The target is a bacterial protein annotated as an MFS transporter permease, and the sequence here may be just one domain of it.

Target sequence: MNENGEWYNKHGKFEHPKIIKHFHASIRKDDSGYYVFQESDECIEKVYFPYKDTAIFVFDIKEGKDILLKLNNNDTIKLDPEQLFEKDDKLFLKTDDHLVKFTDRALLKISKFFQEKRGHLFFKIKGRSYPV

Starting 91-residue minibinder: VRTRSFTIEVDGDTITLTLTLEPLGGGRARATVVIDDSDEDDDEVFEFEVPDNIVPSPGSVRALLTVGEAPPPNAPYEPDGAYIERIDRRQ

Predicted starting complex, target first:
Amino acid sequence: MNENGEWYNKHGKFEHPKIIKHFHASIRKDDSGYYVFQESDECIEKVYFPYKDTAIFVFDIKEGKDILLKLNNNDTIKLDPEQLFEKDDKLFLKTDDHLVKFTDRALLKISKFFQEKRGHLFFKIKGRSYPV
Amino acid sequence: VRTRSFTIEVDGDTITLTLTLEPLGGGRARATVVIDDSDEDDDEVFEFEVPDNIVPSPGSVRALLTVGEAPPPNAPYEPDGAYIERIDRRQ
Repeated sequence: MNENGEWYNKHGKFEHPKIIKHFHASIRKDDSGYYVFQESDECIEKVYFPYKDTAIFVFDIKEGKDILLKLNNNDTIKLDPEQLFEKDDKLFLKTDDHLVKFTDRALLKISKFFQEKRGHLFFKIKGRSYPV
Repeated sequence: VRTRSFTIEVDGDTITLTLTLEPLGGGRARATVVIDDSDEDDDEVFEFEVPDNIVPSPGSVRALLTVGEAPPPNAPYEPDGAYIERIDRRQ
């Protein structure tokens, strides 16, 4: 899994939207890291895979009273501006359960809320500015 | 030659994943994954070279598609590769 939550194999990027949706919805976490959960009649399989920083990504945003973040695992969370931070030109949100990373596409959708002042990045919403 | 098929349901659609293992000798096998999406006219086909003793399971198919490899049983954890933990459903 790359830095935008995309899957690769020996044939290149795996591009099957329905299967990818199913795999992302099956992502779970334990003390050993993130895995894809698979249940069959015979056994449970935990398929661990290499990833960078995290396996939980913001795929989409929905603007309303609050900004809602739609995650790759089908969860929806409220954006908490105090938990946003930048690292190495990448945007993250720390929650109690996960480190969540914004994909490049999700960054484009949320970029209108950002302002740069004297080399410092701020997230502005509802008349308030939060340092990132 | 061993063949196993698995189904997944996504948004009311059924997708059939078929794994075929053909021995190549030398402890290696050709793994062929065929993806049959009920909404698509053509199947997608992926070939991999794997250990000949991988488990022909849904987890092995996921590892092949998402990592490009499937570990044999009892393979050690690899941070840069696929690792599969299997838990017997008998409880």

The site on the target spans a helix bearing Lys18, Ile19, His22 and Phe23, strands bearing Val36, Gln38 and Cys43 to Tyr48, and loops bearing Trp7, Phe14 and Phe49. All structures and binding outcomes here are computed, and none has been tested by experiment. Each variant carries mutations in the binder and is compared with the template, the best design so far.

Problem: With alanine 82 to valine, isoleucine 84 to glutamate and arginine 89 to lysine, is predicted binding tightened or loosened?

Solution: Loosened, by the look of it, so the template stays. Ile84 rests against target Glu45 and Val47, and its replacement puts a negative charge beside Glu45. Repulsion is a plausible cause, though not isolated: Lys89 preserves the salt bridge to target Glu39, and Val82 only grazes the target.

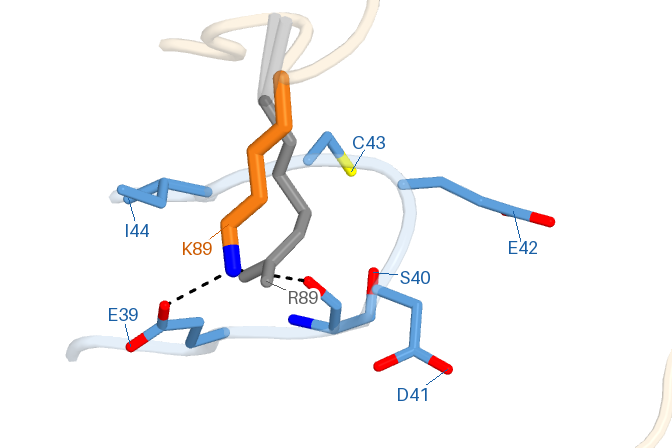
Arginine 89 to lysine near target Glu39 to Ile44, with the old side chain gray, the new one orange and target residues blue. Here and below, any dashes link polar atoms that lie close in one sampled model; the description keeps to bonds found in a majority of the models.

Problem: If the serine 57 to asparagine variant were made, would it lose grip on the target?

Solution: No, its predicted grip stays about the same, and the template is kept. Ser57 hydrogen-bonds to target Glu45, whereas Asn57 simply lies against it, suggesting that this bond is dispensable.

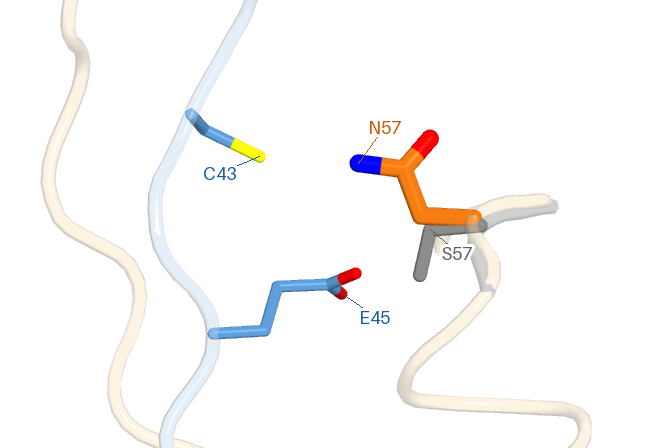
Serine 57 to asparagine, with target Cys43 and Glu45.

Problem: How is modelled binding affected by glutamate 9 to isoleucine, tyrosine 83 to glutamate and isoleucine 87 to lysine?

Solution: Hardly at all, and none is adopted. Binder position 9 makes little contact. Positions 83 and 87 pair with target Tyr48 and Ile44 through backbone hydrogen bonds, which survive the side-chain swaps and probably explain the tolerance.

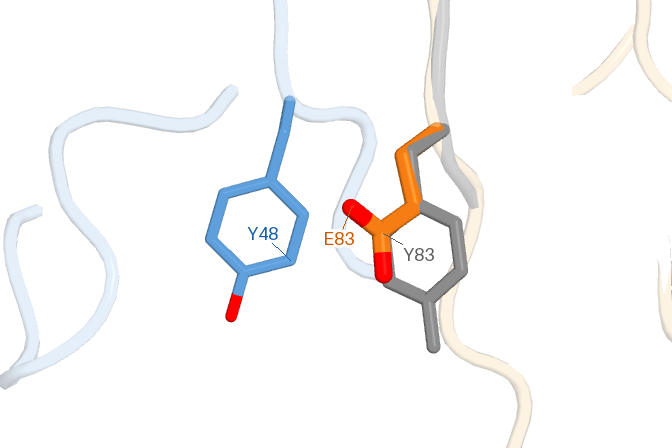
Tyrosine 83 to glutamate, with target Tyr48.

Problem: Is the variant with isoleucine 15 to alanine, arginine 62 to isoleucine and leucine 65 to proline predicted to bind more strongly?

Solution: No, it appears to bind far more weakly and is dropped. In the template, Ile15 meets target Lys18 and Ile19, while Arg62 and Leu65 both touch target Phe23. The variant cannot be placed reliably, so its contacts are unknown. Alanine may leave a gap and proline may disrupt the binder's helix, but no single mutation can be blamed.

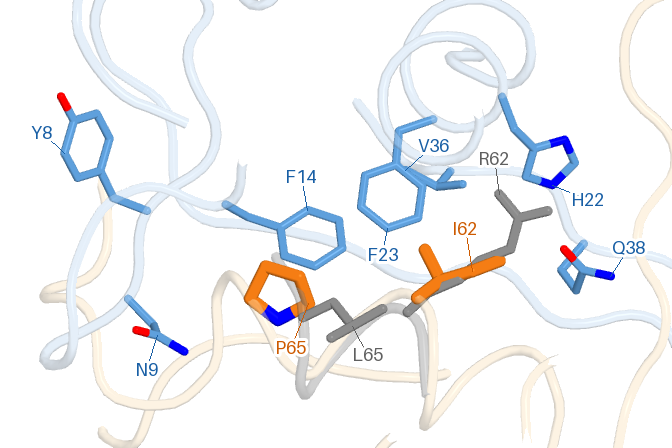
Arginine 62 to isoleucine and leucine 65 to proline, with target residues including Phe14, Phe23 and Gln38.

Problem: After proline 58 to methionine, threonine 66 to isoleucine and tyrosine 83 to arginine, is the binder expected to attach better?

Solution: Yes, far better, and this variant becomes the template. Met58 keeps proline's contact with target Gln38 and also reaches Phe23. Ile66 adds target Val36 and Phe49 to threonine's Trp7 and Phe23, while Arg83 engages target Tyr48 as tyrosine does. Fuller coverage of the hydrophobic patch is the likely reason, though the three mutations arrive together.

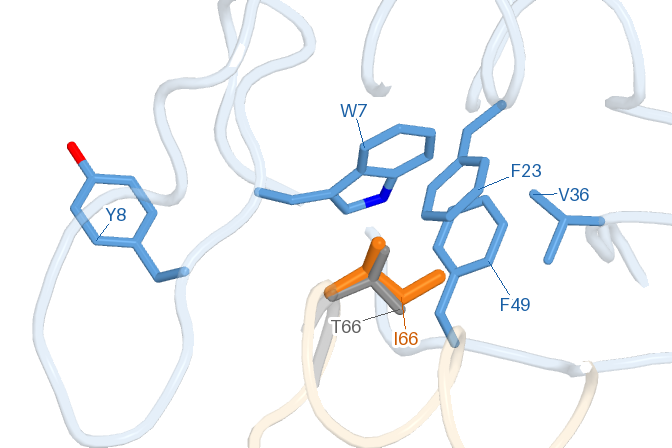
Threonine 66 to isoleucine, with target Trp7, Tyr8, Phe23, Val36 and Phe49.

Problem: Are phenylalanine 46 to serine, glycine 68 to arginine and isoleucine 87 to leucine together favourable or unfavourable for predicted binding?

Solution: Unfavourable, so they are discarded. Ser46 gives up the ring's packing against target His11 and Phe14. Arg68 gains a backbone hydrogen bond to target Tyr8, and Leu87 retains the one to target Ile44. Losing the ring or glycine's flexibility might outweigh the new contacts.

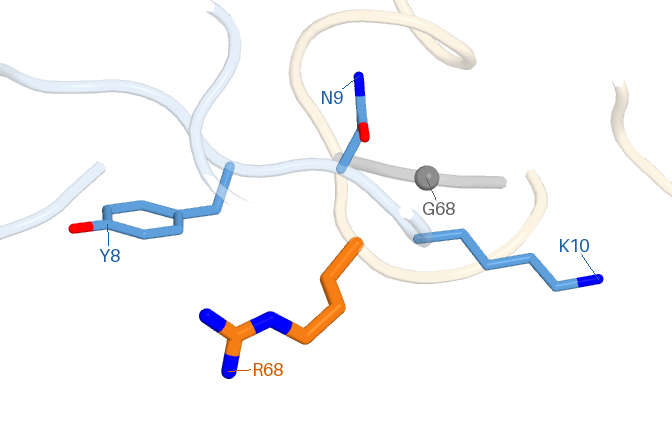
Glycine 68 to arginine, with target Tyr8, Asn9 and Lys10.

Problem: With methionine 58 to isoleucine, glycine 81 to methionine and isoleucine 84 to glutamine, is computed binding tightened or loosened?

Solution: Greatly loosened, and the template stands. Ile58 no longer reaches target Phe23, and Gln84 lacks even isoleucine's light contact with the target strand. Met81 meets target Asp53 and Lys87, the binder shifts, and its Arg83 loses backbone pairing with target Tyr48. Disturbed strand pairing may account for much of the drop.

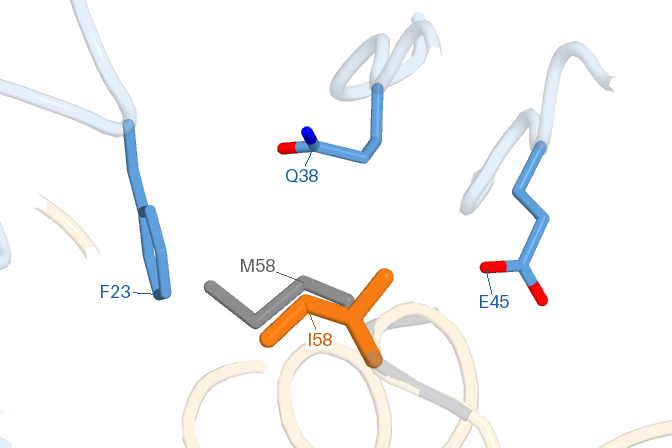
Methionine 58 to isoleucine, with target Phe23, Gln38 and Glu45.

Problem: Would a variant with arginine 62 to isoleucine, valine 67 to tyrosine and aspartate 88 to glutamate lose grip on the target?

Solution: No, its modelled grip is about the same, and it is set aside. Ile62 trades arginine's hydrogen bonds for contact with target Val47. Tyr67 keeps target Pro50 but loses Phe49, and Glu88 remains peripheral. A gain and a loss may be cancelling.

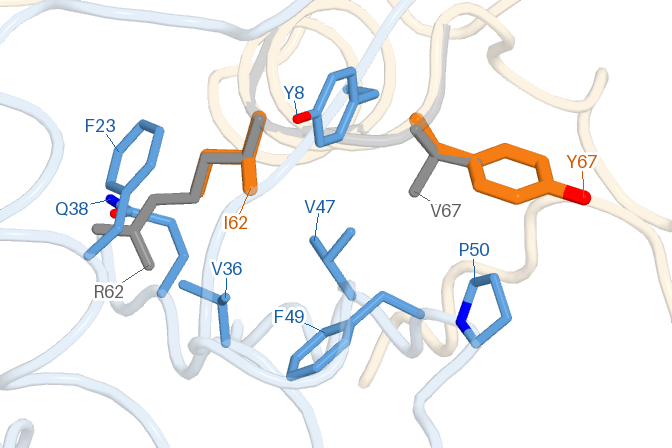
Arginine 62 to isoleucine and valine 67 to tyrosine, with target residues including Phe23, Val47, Phe49 and Pro50.

Problem: How is predicted binding affected by phenylalanine 46 to asparagine?

Solution: It isn't, really, so Phe46 stays. Asn46 still touches target His11 but leaves Phe14. The ring seems optional, which suggests that its loss alone does not explain the earlier variant containing Ser46.

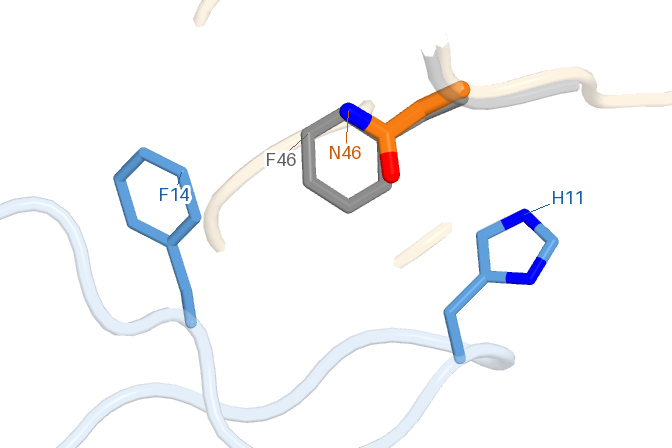
Phenylalanine 46 to asparagine, with target His11 and Phe14.

Problem: Is the variant with aspartate 13 to proline, aspartate 39 to asparagine and phenylalanine 48 to glutamine predicted to bind more strongly?

Solution: No, it appears comparable and is not kept. Both aspartates' salt bridges to target Lys18 disappear, and binder position 48 moves from target Asn9 and His11 to Lys10. Binder Asp37 still pairs with Lys18, perhaps making the other acids redundant.

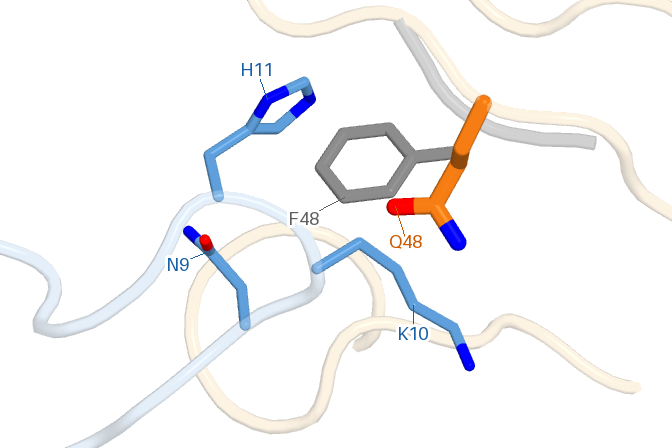
Phenylalanine 48 to glutamine, with target Asn9, Lys10 and His11.

Problem: After methionine 58 to histidine, is the binder expected to attach better?

Solution: No, about as before, and methionine remains. His58 holds on to target Gln38 but not Phe23. That lost contact therefore seems inessential, and is unlikely by itself to explain the large drop in the variant containing Ile58.

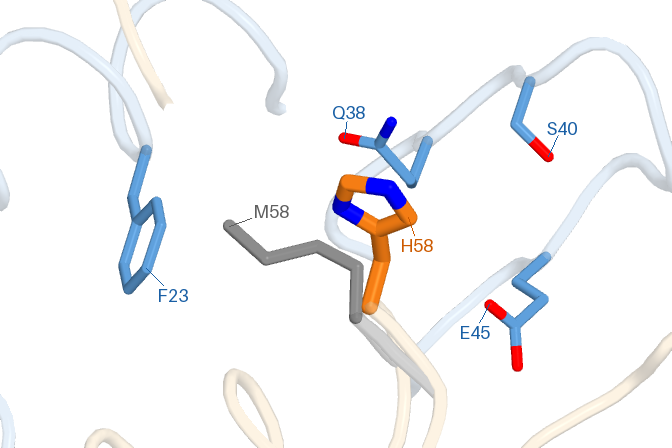
Methionine 58 to histidine, with target Phe23, Gln38, Ser40 and Glu45.

Problem: Is aspartate 80 to glutamate favourable or unfavourable for computed binding?

Solution: Neither; it looks neutral, leaving the template unchanged. Either acid in this binder loop only brushes target Pro50, so the extra length apparently has little to offer.

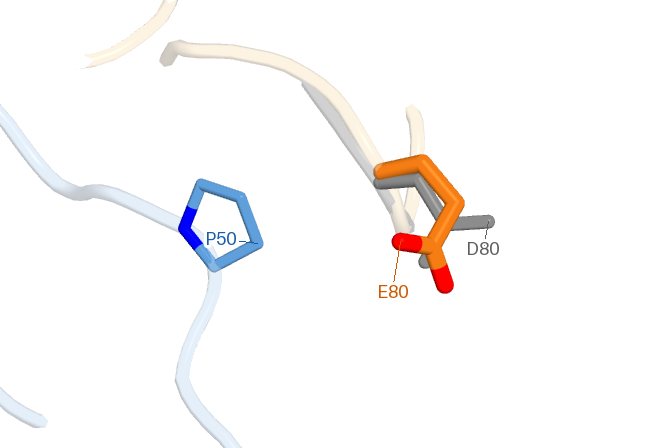
Aspartate 80 to glutamate, with target Pro50.

Problem: With isoleucine 84 to alanine, is modelled binding tightened or loosened?

Solution: Loosened, it seems, so isoleucine stays. In this template Ile84 only skims target Glu45, Lys46 and Val47. Alanine no longer reaches Glu45, and neighbouring binder Glu85 stops packing against target Lys46. These small changes explain the result only partly. Isoleucine's branched, nonpolar side chain may steady the pairing strand, which would also fit the variants containing Glu84 and Gln84.

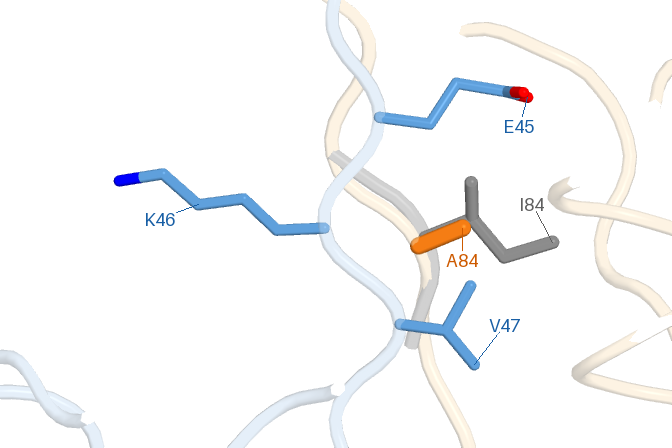
Isoleucine 84 to alanine, with target Glu45, Lys46 and Val47.

Problem: Would a variant with glycine 68 to isoleucine, glutamate 85 to leucine and isoleucine 87 to glutamate lose grip on the target?

Solution: Yes, its predicted grip loosens, and it is dropped. Backbone pairing at binder positions 85 and 87 persists, but Leu85 cannot make glutamate's hydrogen bond to target Tyr48. Ile68 settles against target Tyr8, which glycine scarcely contacts. Both variants replacing Gly68 fare worse, hinting that the loop prefers glycine, though neither isolates it.

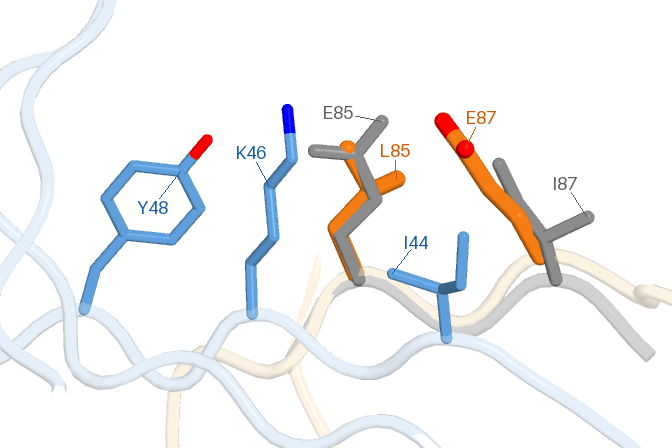
Glutamate 85 to leucine and isoleucine 87 to glutamate, with target Ile44, Lys46 and Tyr48.

Problem: How is predicted binding affected by arginine 62 to isoleucine alone?

Solution: Positively, making this the new template. Arg62, on the binder's helix, hydrogen-bonds to target Ser26 and the Phe37 backbone. Isoleucine forgoes these bonds, keeps target Phe23, Val36 and Gln38, and adds Val47. This largely nonpolar patch probably suits a hydrocarbon better than a charged group that must shed water. Accompanying mutations may have masked the benefit earlier.

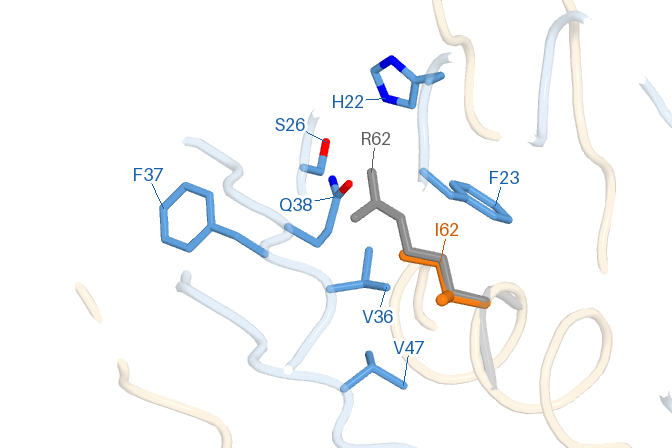
Arginine 62 to isoleucine, with target residues including Phe23, Ser26, Val36, Gln38 and Val47.

Problem: Is the arginine 83 to tyrosine variant predicted to bind more strongly?

Solution: No, it appears comparable, so Arg83 is retained. Both residues lie against target Tyr48 and pair with its backbone. This reversal suggests that the earlier large gain owes more to binder positions 58 and 66 than to 83.

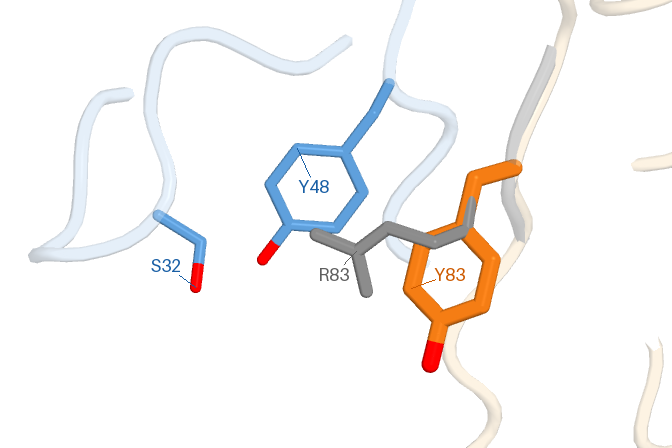
Arginine 83 to tyrosine, with target Ser32 and Tyr48.

The best design overall combines proline 58 to methionine, arginine 62 to isoleucine, threonine 66 to isoleucine and tyrosine 83 to arginine. It is predicted to bind far better than the start, with a confidently modelled interface.

Final sequence: VRTRSFTIEVDGDTITLTLTLEPLGGGRARATVVIDDSDEDDDEVFEFEVPDNIVPSMGSVIALLIVGEAPPPNAPYEPDGARIERIDRRQ

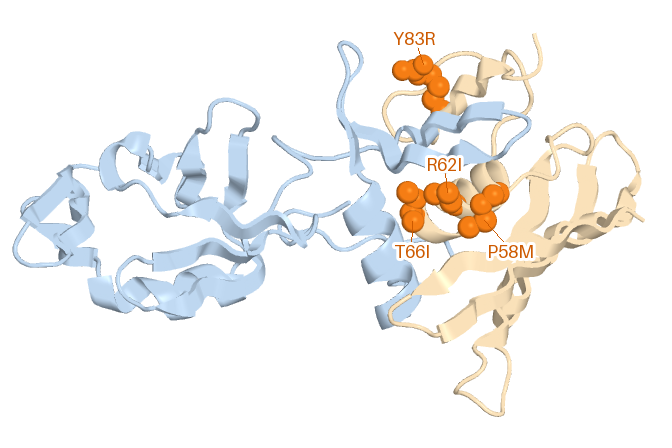
The whole final complex, with the target pale blue, the binder pale orange and side chains that differ from the start as orange spheres.

The predictions favour a binder helix with a nonpolar face over target Trp7, Phe23, Val36, Val47 and Phe49. Isoleucine at binder position 62 has the most direct support. Ile66, Leu65 and Val67 complete that face, while position 58 accepts methionine or histidine.

They also favour a binder strand paired with target Ile44, Lys46 and Tyr48. Binder positions 83 and 87 bond through the backbone and tolerate different side chains, whereas 84 does best with isoleucine among the residues tried. Nearby, binder Arg86 and Arg89 complement target Glu45 and Glu39. Elsewhere, binder Ile8, Ile15 and Ile35 cover target Ile19, though none is tested alone, and the binder's rings at 46 and 48 and some acids around target Lys18 appear replaceable.

The predictions argue against a small, polar or acidic residue at binder position 84. With less certainty, because the mutations come in groups, they also discourage proline at 65, shrinking Ile15, and bulky replacements for Gly68 or Gly81.